Side-Chain Swaps in a Minibinder Against a Biotin/Lipoyl-Binding Protein

The target was a biotin/lipoyl-binding protein, or possibly one domain of it, from a Thermoanaerobaculia bacterium.

Target sequence: MELIARLGERIEKVSIERDGDLYRVRVGERLHEVDARSLGPFVRSLRVDGESHELSVFRHGERGWSVGWAGRTGEVEILDPLEHLAEEAHGAGATRGKSLVRAYMPGRVVSVSVAEGDAVEAGAPLVVLEAMKMQNEIQSERAGTVVRVHVAPGQAVEGGDPLVELE

Starting binder sequence: SIYDEFPDFDFDEAYDFLDKNSPEEFFEWVEEKAKELGGDSDRVANFVIGTQKEIAASVAFLDLQ

All structures and effects described here came from computation, not from experimental measurement.

The first design put tyrosine in place of the binder's Ile49 and asparagine in place of Leu64, both in the third helix. The modelled interface was essentially unchanged. Tyr49 rested on the target's Met1, which isoleucine had only grazed. Leu64 had lain against the target's Leu7, Arg10 and Glu12, whereas asparagine kept Leu7 and a hydrogen bond to Arg10. The starting binder remained the parent sequence.

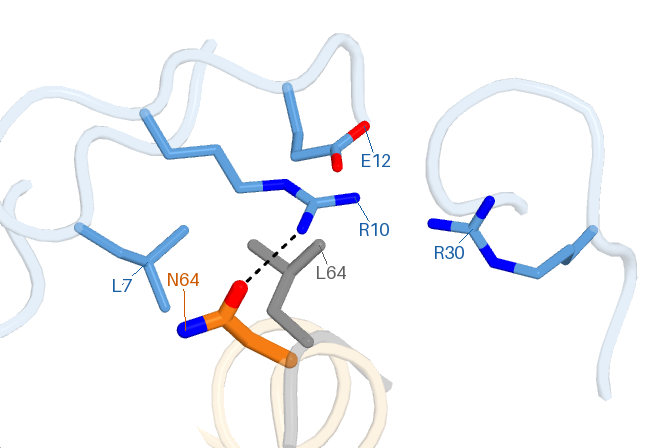
Asparagine in place of Leu64 near the target's Leu7, Arg10 and Glu12, with the old side chain gray, the new one orange and target residues blue. These views use one predicted model apiece and draw its polar contacts as dashes; the text goes by what most predictions agree on, which may be fewer bonds.

Arginine in place of Tyr15, with leucine in place of Lys53, gave a poorer predicted binder. Tyr15, in the first helix, had leaned on the target's Arg18, so arginine set two positive charges side by side. Leu53 kept the target's Leu3 and Trp65 but exchanged Ile78 for Met1. Charge repulsion was a plausible cause, although the swaps were not tested separately. Both were dropped.

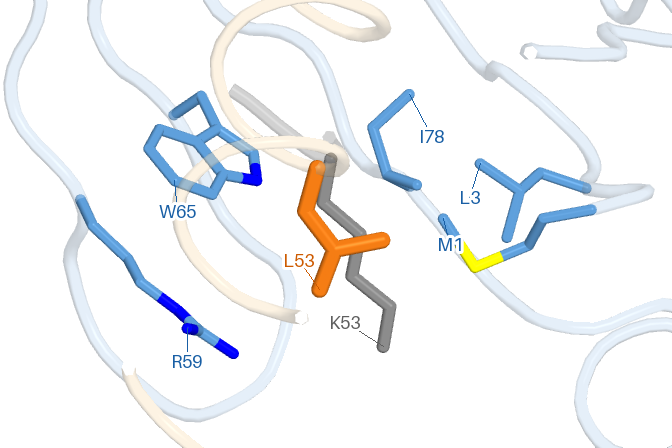
Leucine in place of Lys53 near the target's Met1, Leu3, Trp65 and Ile78.

Glutamate in place of Pro23 and asparagine in place of Gln52 came next, and the modelled interface improved. Proline, in the second helix, had made no lasting contact, whereas Glu23 reached the target's Met1, as the binder's Lys53 now did too. The shorter Asn52 retained glutamine's contacts with the target's Met1 and Ile16. Closer packing around Met1 may have helped, but neither swap could be credited alone. This design became the parent sequence.

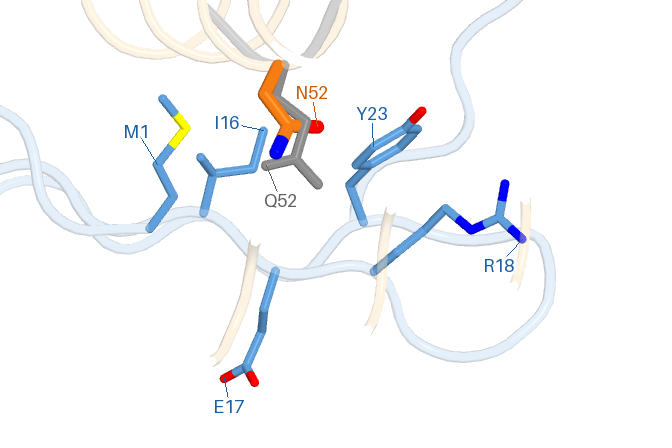
Asparagine in place of Gln52 near the target's Met1 and Ile16.

Placing arginine at the binder's Leu18 and glutamate at Leu64 was predicted to diminish binding sharply. Leu18 had covered the target's Met1, but arginine found no stable partner, and the binder's Asp12, Tyr15 and Asp19 lost contacts with the target's Glu17 or Arg18. Glu64 did form a salt bridge with the target's Arg10, but this apparently could not offset a loosened first helix. The parent sequence was kept.

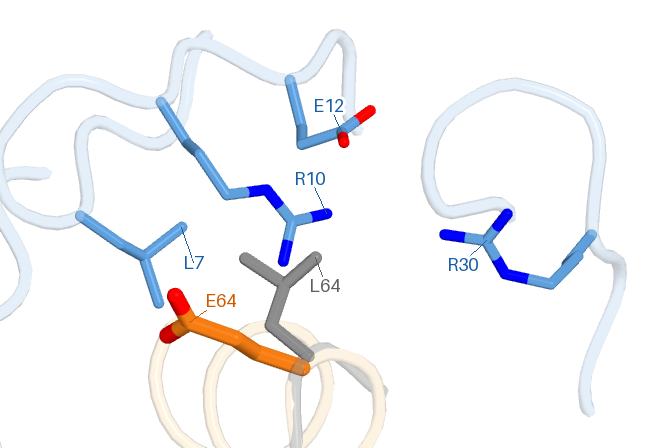
Glutamate in place of Leu64 near the target's Leu7, Arg10 and Glu12.

With valine in place of Ile55 and threonine in place of Leu64, predicted binding stayed about level. Valine, one carbon smaller, still met the target's Ile16 and Tyr23 but no longer Ala36. Threonine held the target's Leu7 and Arg10 and gave up Glu12. Those lost contacts seemed dispensable, though neither swap was adopted.

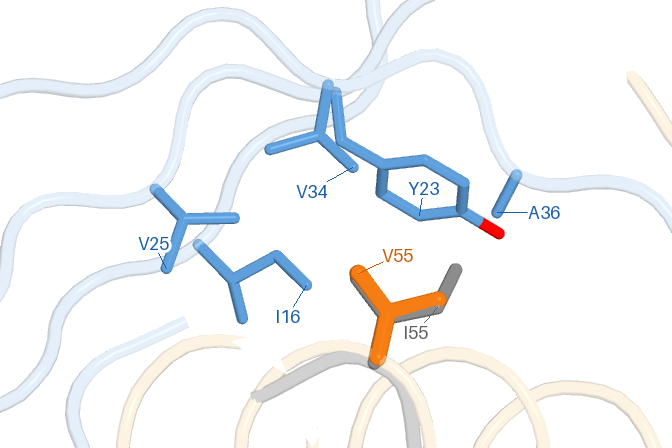
Valine in place of Ile55 near the target's Ile16, Tyr23 and Ala36.

The next design carried isoleucine in place of Glu23 and leucine in place of Phe61, and was a comparable predicted binder. Ile23 kept the target's Met1 and added Asp80. Phe61 had spread across the target's Leu7, Val67, Trp69, Thr73 and Gly74; leucine lost Trp69 and Thr73 but picked up Glu75 and Val76. This largely hydrophobic patch apparently accepted an aliphatic side chain as well as a ring. The parent sequence stood.

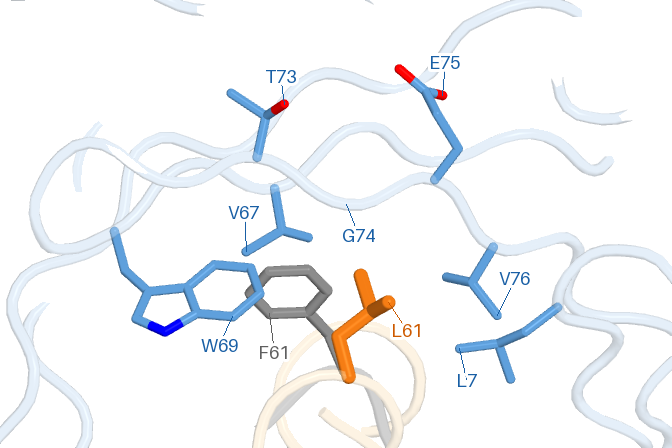
Leucine in place of Phe61 among the target's Leu7, Val67, Trp69 and Val76.

When leucine replaced the binder's Asp19 and aspartate replaced Glu54, the modelled interface deteriorated severely. Asp19 had touched the target's Glu17 and hydrogen-bonded to the backbone of Arg18. Leucine, whose side chain cannot form hydrogen bonds, did neither. Asp54 preserved the salt bridge to the target's Arg44 and the contact with Trp65, but lost Val57, probably for lack of reach. Either loss could have mattered, and both swaps were discarded.

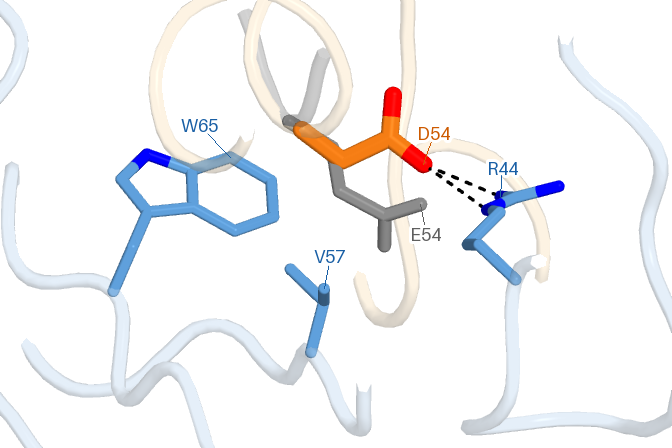
Aspartate in place of Glu54 near the target's Arg44, Val57 and Trp65.

Phenylalanine in place of Asn52, together with tryptophan in place of Ala56, made a much poorer predicted binder. Ala56 had only brushed the target's Leu3, Val14, Ile16 and Ile78, while tryptophan pressed on all of them and on Met1. Yet Phe52 and the binder's Lys53 lost Met1, and the binder's Asp19 lost its backbone hydrogen bond. Two bulky rings a helical turn apart may have crowded the interface. Neither was retained.

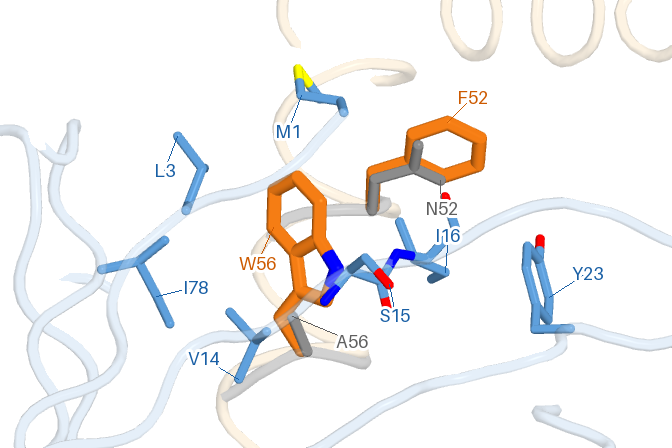
Tryptophan in place of Ala56 and phenylalanine in place of Asn52 near the target's Met1, Leu3, Val14, Ile16 and Ile78.

Tryptophan in place of Tyr15 and lysine in place of Asp19 were predicted to diminish binding greatly. Trp15 still lay on the target's Arg18, and Lys19 kept a hydrogen bond to its backbone while pairing with the target's own Asp19. However, Lys19 no longer touched the target's Glu17, the binder's Leu18 left Met1, and its Asp12 lost a salt bridge to Arg18. The larger side chains may have shifted the first helix. The parent sequence was unchanged.

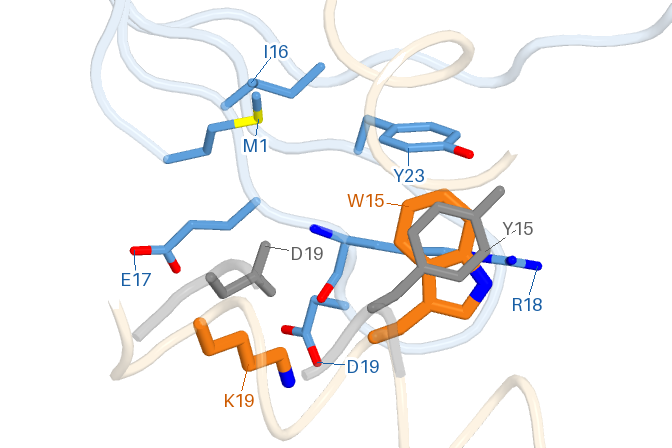
Lysine in place of Asp19 and tryptophan in place of Tyr15 near the target's Glu17, Arg18 and Asp19.

Aspartate in place of Asn52, combined with glutamine in place of Glu54, caused the modelled interface to deteriorate markedly. Both kept their predecessors' packing partners, but neutral Gln54 offered the target's Arg44 only a hydrogen bond instead of a salt bridge. Asp52 brought a charge against the target's nonpolar Met1 and Ile16, and the binder's Glu23 and Lys53 both lost Met1. Either change in charge could have been costly, and the pair was set aside.

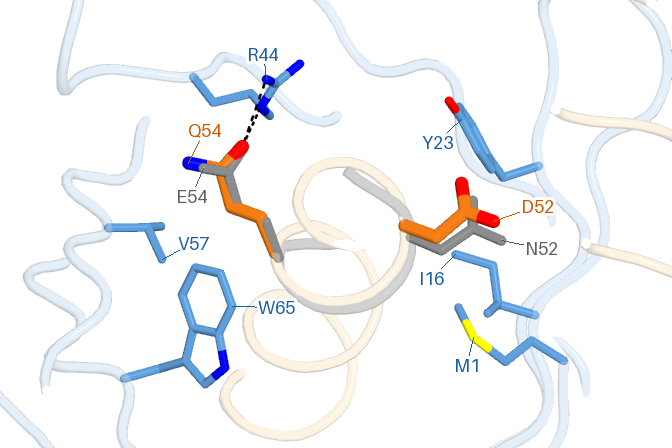
Glutamine in place of Glu54 and aspartate in place of Asn52 near the target's Arg44, Met1 and Ile16.

Introducing glutamate in place of the binder's Tyr3 and asparagine in place of its Asp19 was predicted to boost binding. Position 3, in a loop, made no lasting contact before or after. Asn19 kept the contact with the target's Glu17 and the hydrogen bond to the Arg18 backbone. Removing a negative charge beside Glu17 may have helped, but the contacts revealed no gain, and the binder's Asp12 even lost its salt bridge. Both swaps entered the parent sequence.

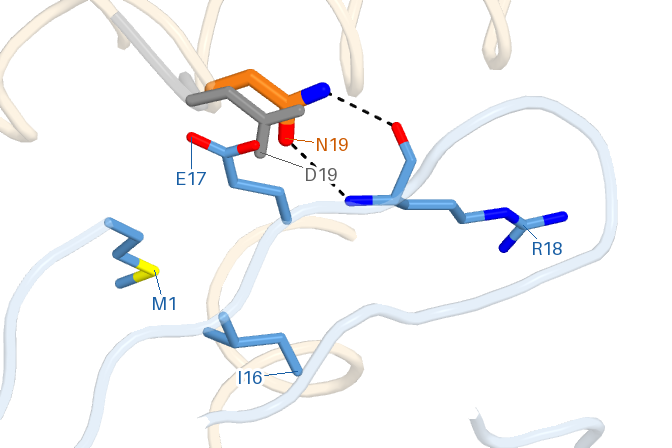
Asparagine in place of Asp19 near the target's Glu17 and Arg18.

A design with leucine in place of Ile49 and proline in place of Glu54 was a far poorer predicted binder. Position 49 still only skimmed the target's Met1. Pro54 stayed against the target's Arg44, Val57 and Trp65 but could not form the salt bridge, and proline also lacks the backbone amide hydrogen that holds a helix together. Position 54 was thus the likelier cause. Neither swap was carried forward.

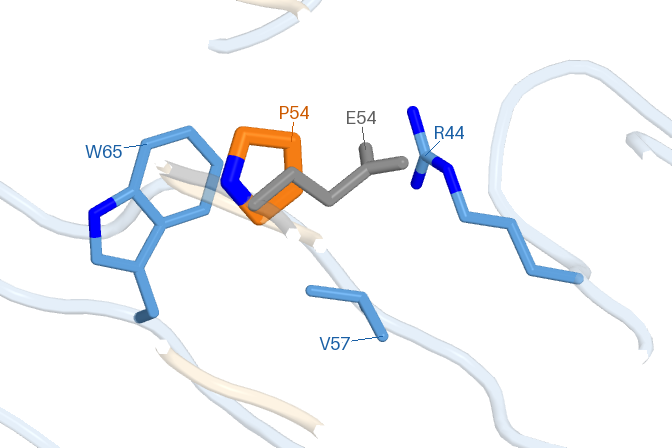
Proline in place of Glu54 near the target's Arg44, Val57 and Trp65.

Phenylalanine in place of Tyr15 and valine in place of Gly39 left the modelled interface much as it was. Phe15 lay against the target's Arg18 as tyrosine had, suggesting that the hydroxyl group contributed little. Position 39, in a binder loop, had no persistent contact with either residue present. The parent sequence was retained.

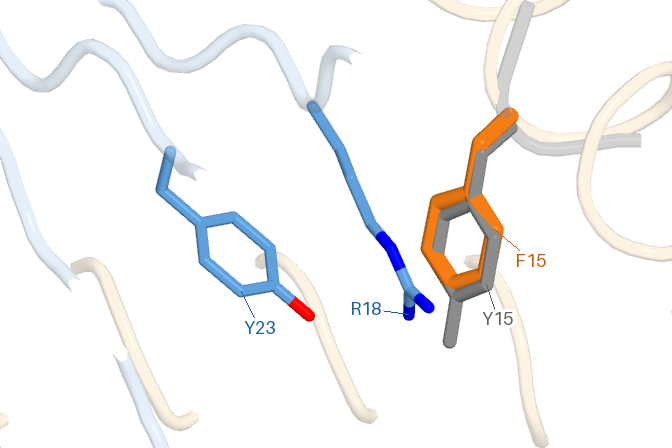
Phenylalanine in place of Tyr15 near the target's Arg18 and Tyr23.

With proline in place of Tyr15 and glutamate in place of Gln65, the modelled interface deteriorated steeply. Pro15 still touched the target's Arg18, but the binder's Leu18 and Glu23 came away from Met1, perhaps because proline distorted the first helix. The terminal Gln65 had rested on the target's Trp69, whereas glutamate only grazed Leu7, Arg10 and Arg72, and the binder's Phe61 lost Trp69 too. Both swaps were abandoned.

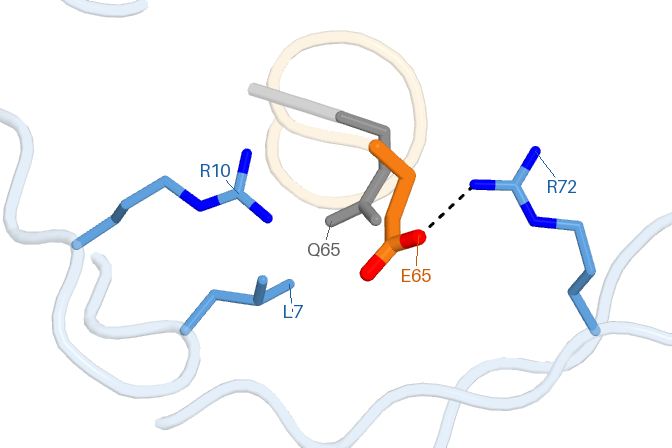
Glutamate in place of Gln65 near the target's Leu7, Arg10 and Arg72, with the old binder superimposed on the new pose.

Swapping in glutamate for the binder's Asp16 and serine for Ala60 made no appreciable difference to predicted binding. Asp16 had scarcely reached the target's Arg18, and the longer Glu16 approached the like charge of the target's Asp19. Ser60, like alanine, sat lightly over the target's Ala5, Val14 and Val27. Neither position appeared to bear much of the interface, and the parent sequence stayed.

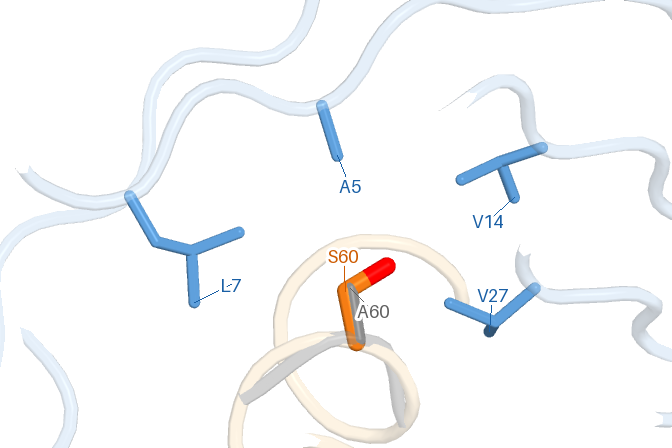
Serine in place of Ala60 near the target's Ala5, Leu7, Val14 and Val27.

Restoring proline in place of Glu23, with isoleucine in place of Asn52, yielded a similar predicted binder. Pro23 now met the target's Met1, Leu3 and Asp80, without glutamate's like charge beside Asp80. Ile52 kept the target's Ile16 but lost Met1. Elsewhere, the binder's Glu3 gained a salt bridge to the target's Arg18, while Lys53 lost Met1 and Leu3. Gains and losses seemed to balance, and the swaps were not kept.

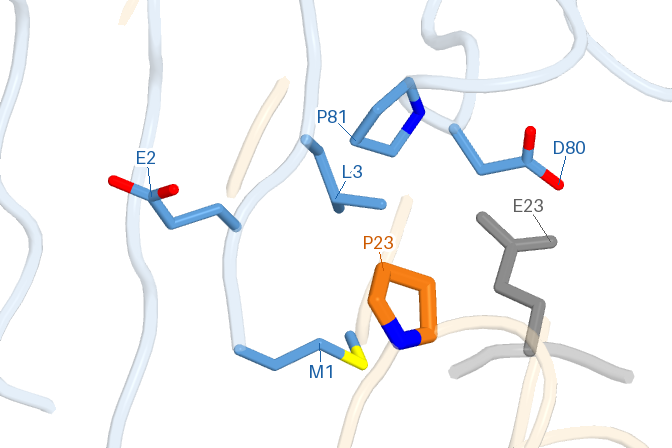
Proline in place of Glu23 near the target's Met1, Leu3 and Asp80, with the old binder superimposed on the new pose.

Alanine in place of Glu54 and proline in place of the binder's Ala57 were predicted to diminish binding. Ala54 hydrogen-bonded to the target's Arg44 through its backbone, but the salt bridge and the contact with the target's Val57 were gone. Pro57 kept alanine's partners, the target's Trp65, Val76 and Ile78, although the binder's Lys53 lost Trp65 and Ile78. The missing charge or a strained helix could explain the decline, and the parent sequence was kept.

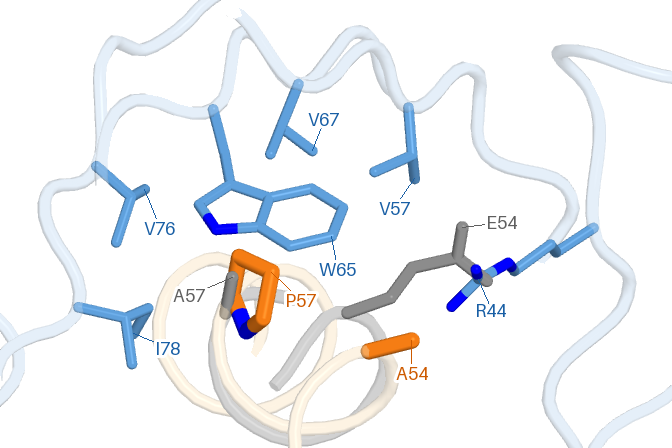
Proline in place of Ala57 and alanine in place of Glu54 near the target's Arg44, Trp65, Val76 and Ile78.

The best design overall therefore differed from the start by Glu3, Asn19, Glu23 and Asn52. It was a better predicted binder, and its interface was modelled with confidence.

Final binder sequence: SIEDEFPDFDFDEAYDFLNKNSEEEFFEWVEEKAKELGGDSDRVANFVIGTNKEIAASVAFLDLQ

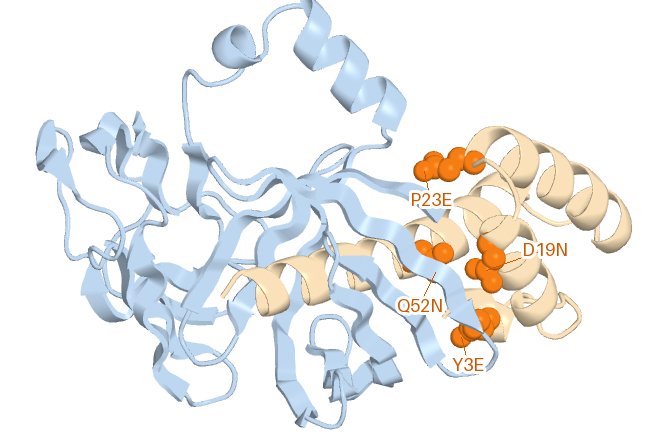
The final complex, with the target pale blue, the binder pale orange and the side chains that differ from the start as orange spheres.

The predictions favor a binder whose third helix lays nonpolar side chains across the target's strands, at binder positions 55, 57, 59, 61 and 62. Valine was tolerated at 55 and leucine at 61. They also favor glutamate at 54, with both the charge to pair with the target's Arg44 and the length to reach its Val57; every design that replaced it fared worse, though always alongside a second swap. The binder's Asp63, paired with the target's Arg30, was present throughout but never tested.

In the first helix, the predictions favor tyrosine or phenylalanine at 15 against the target's Arg18, leucine at 18 against Met1, and a short polar residue such as asparagine at 19 to bond to the Arg18 backbone. Binder positions 23, 49 and 64 appear more permissive. With the caution that swaps came in pairs, the features to avoid are positive charge at 15, 18 or 19, aspartate at 52, large rings at 52 and 56 together, and proline at helical positions 15, 54 or 57.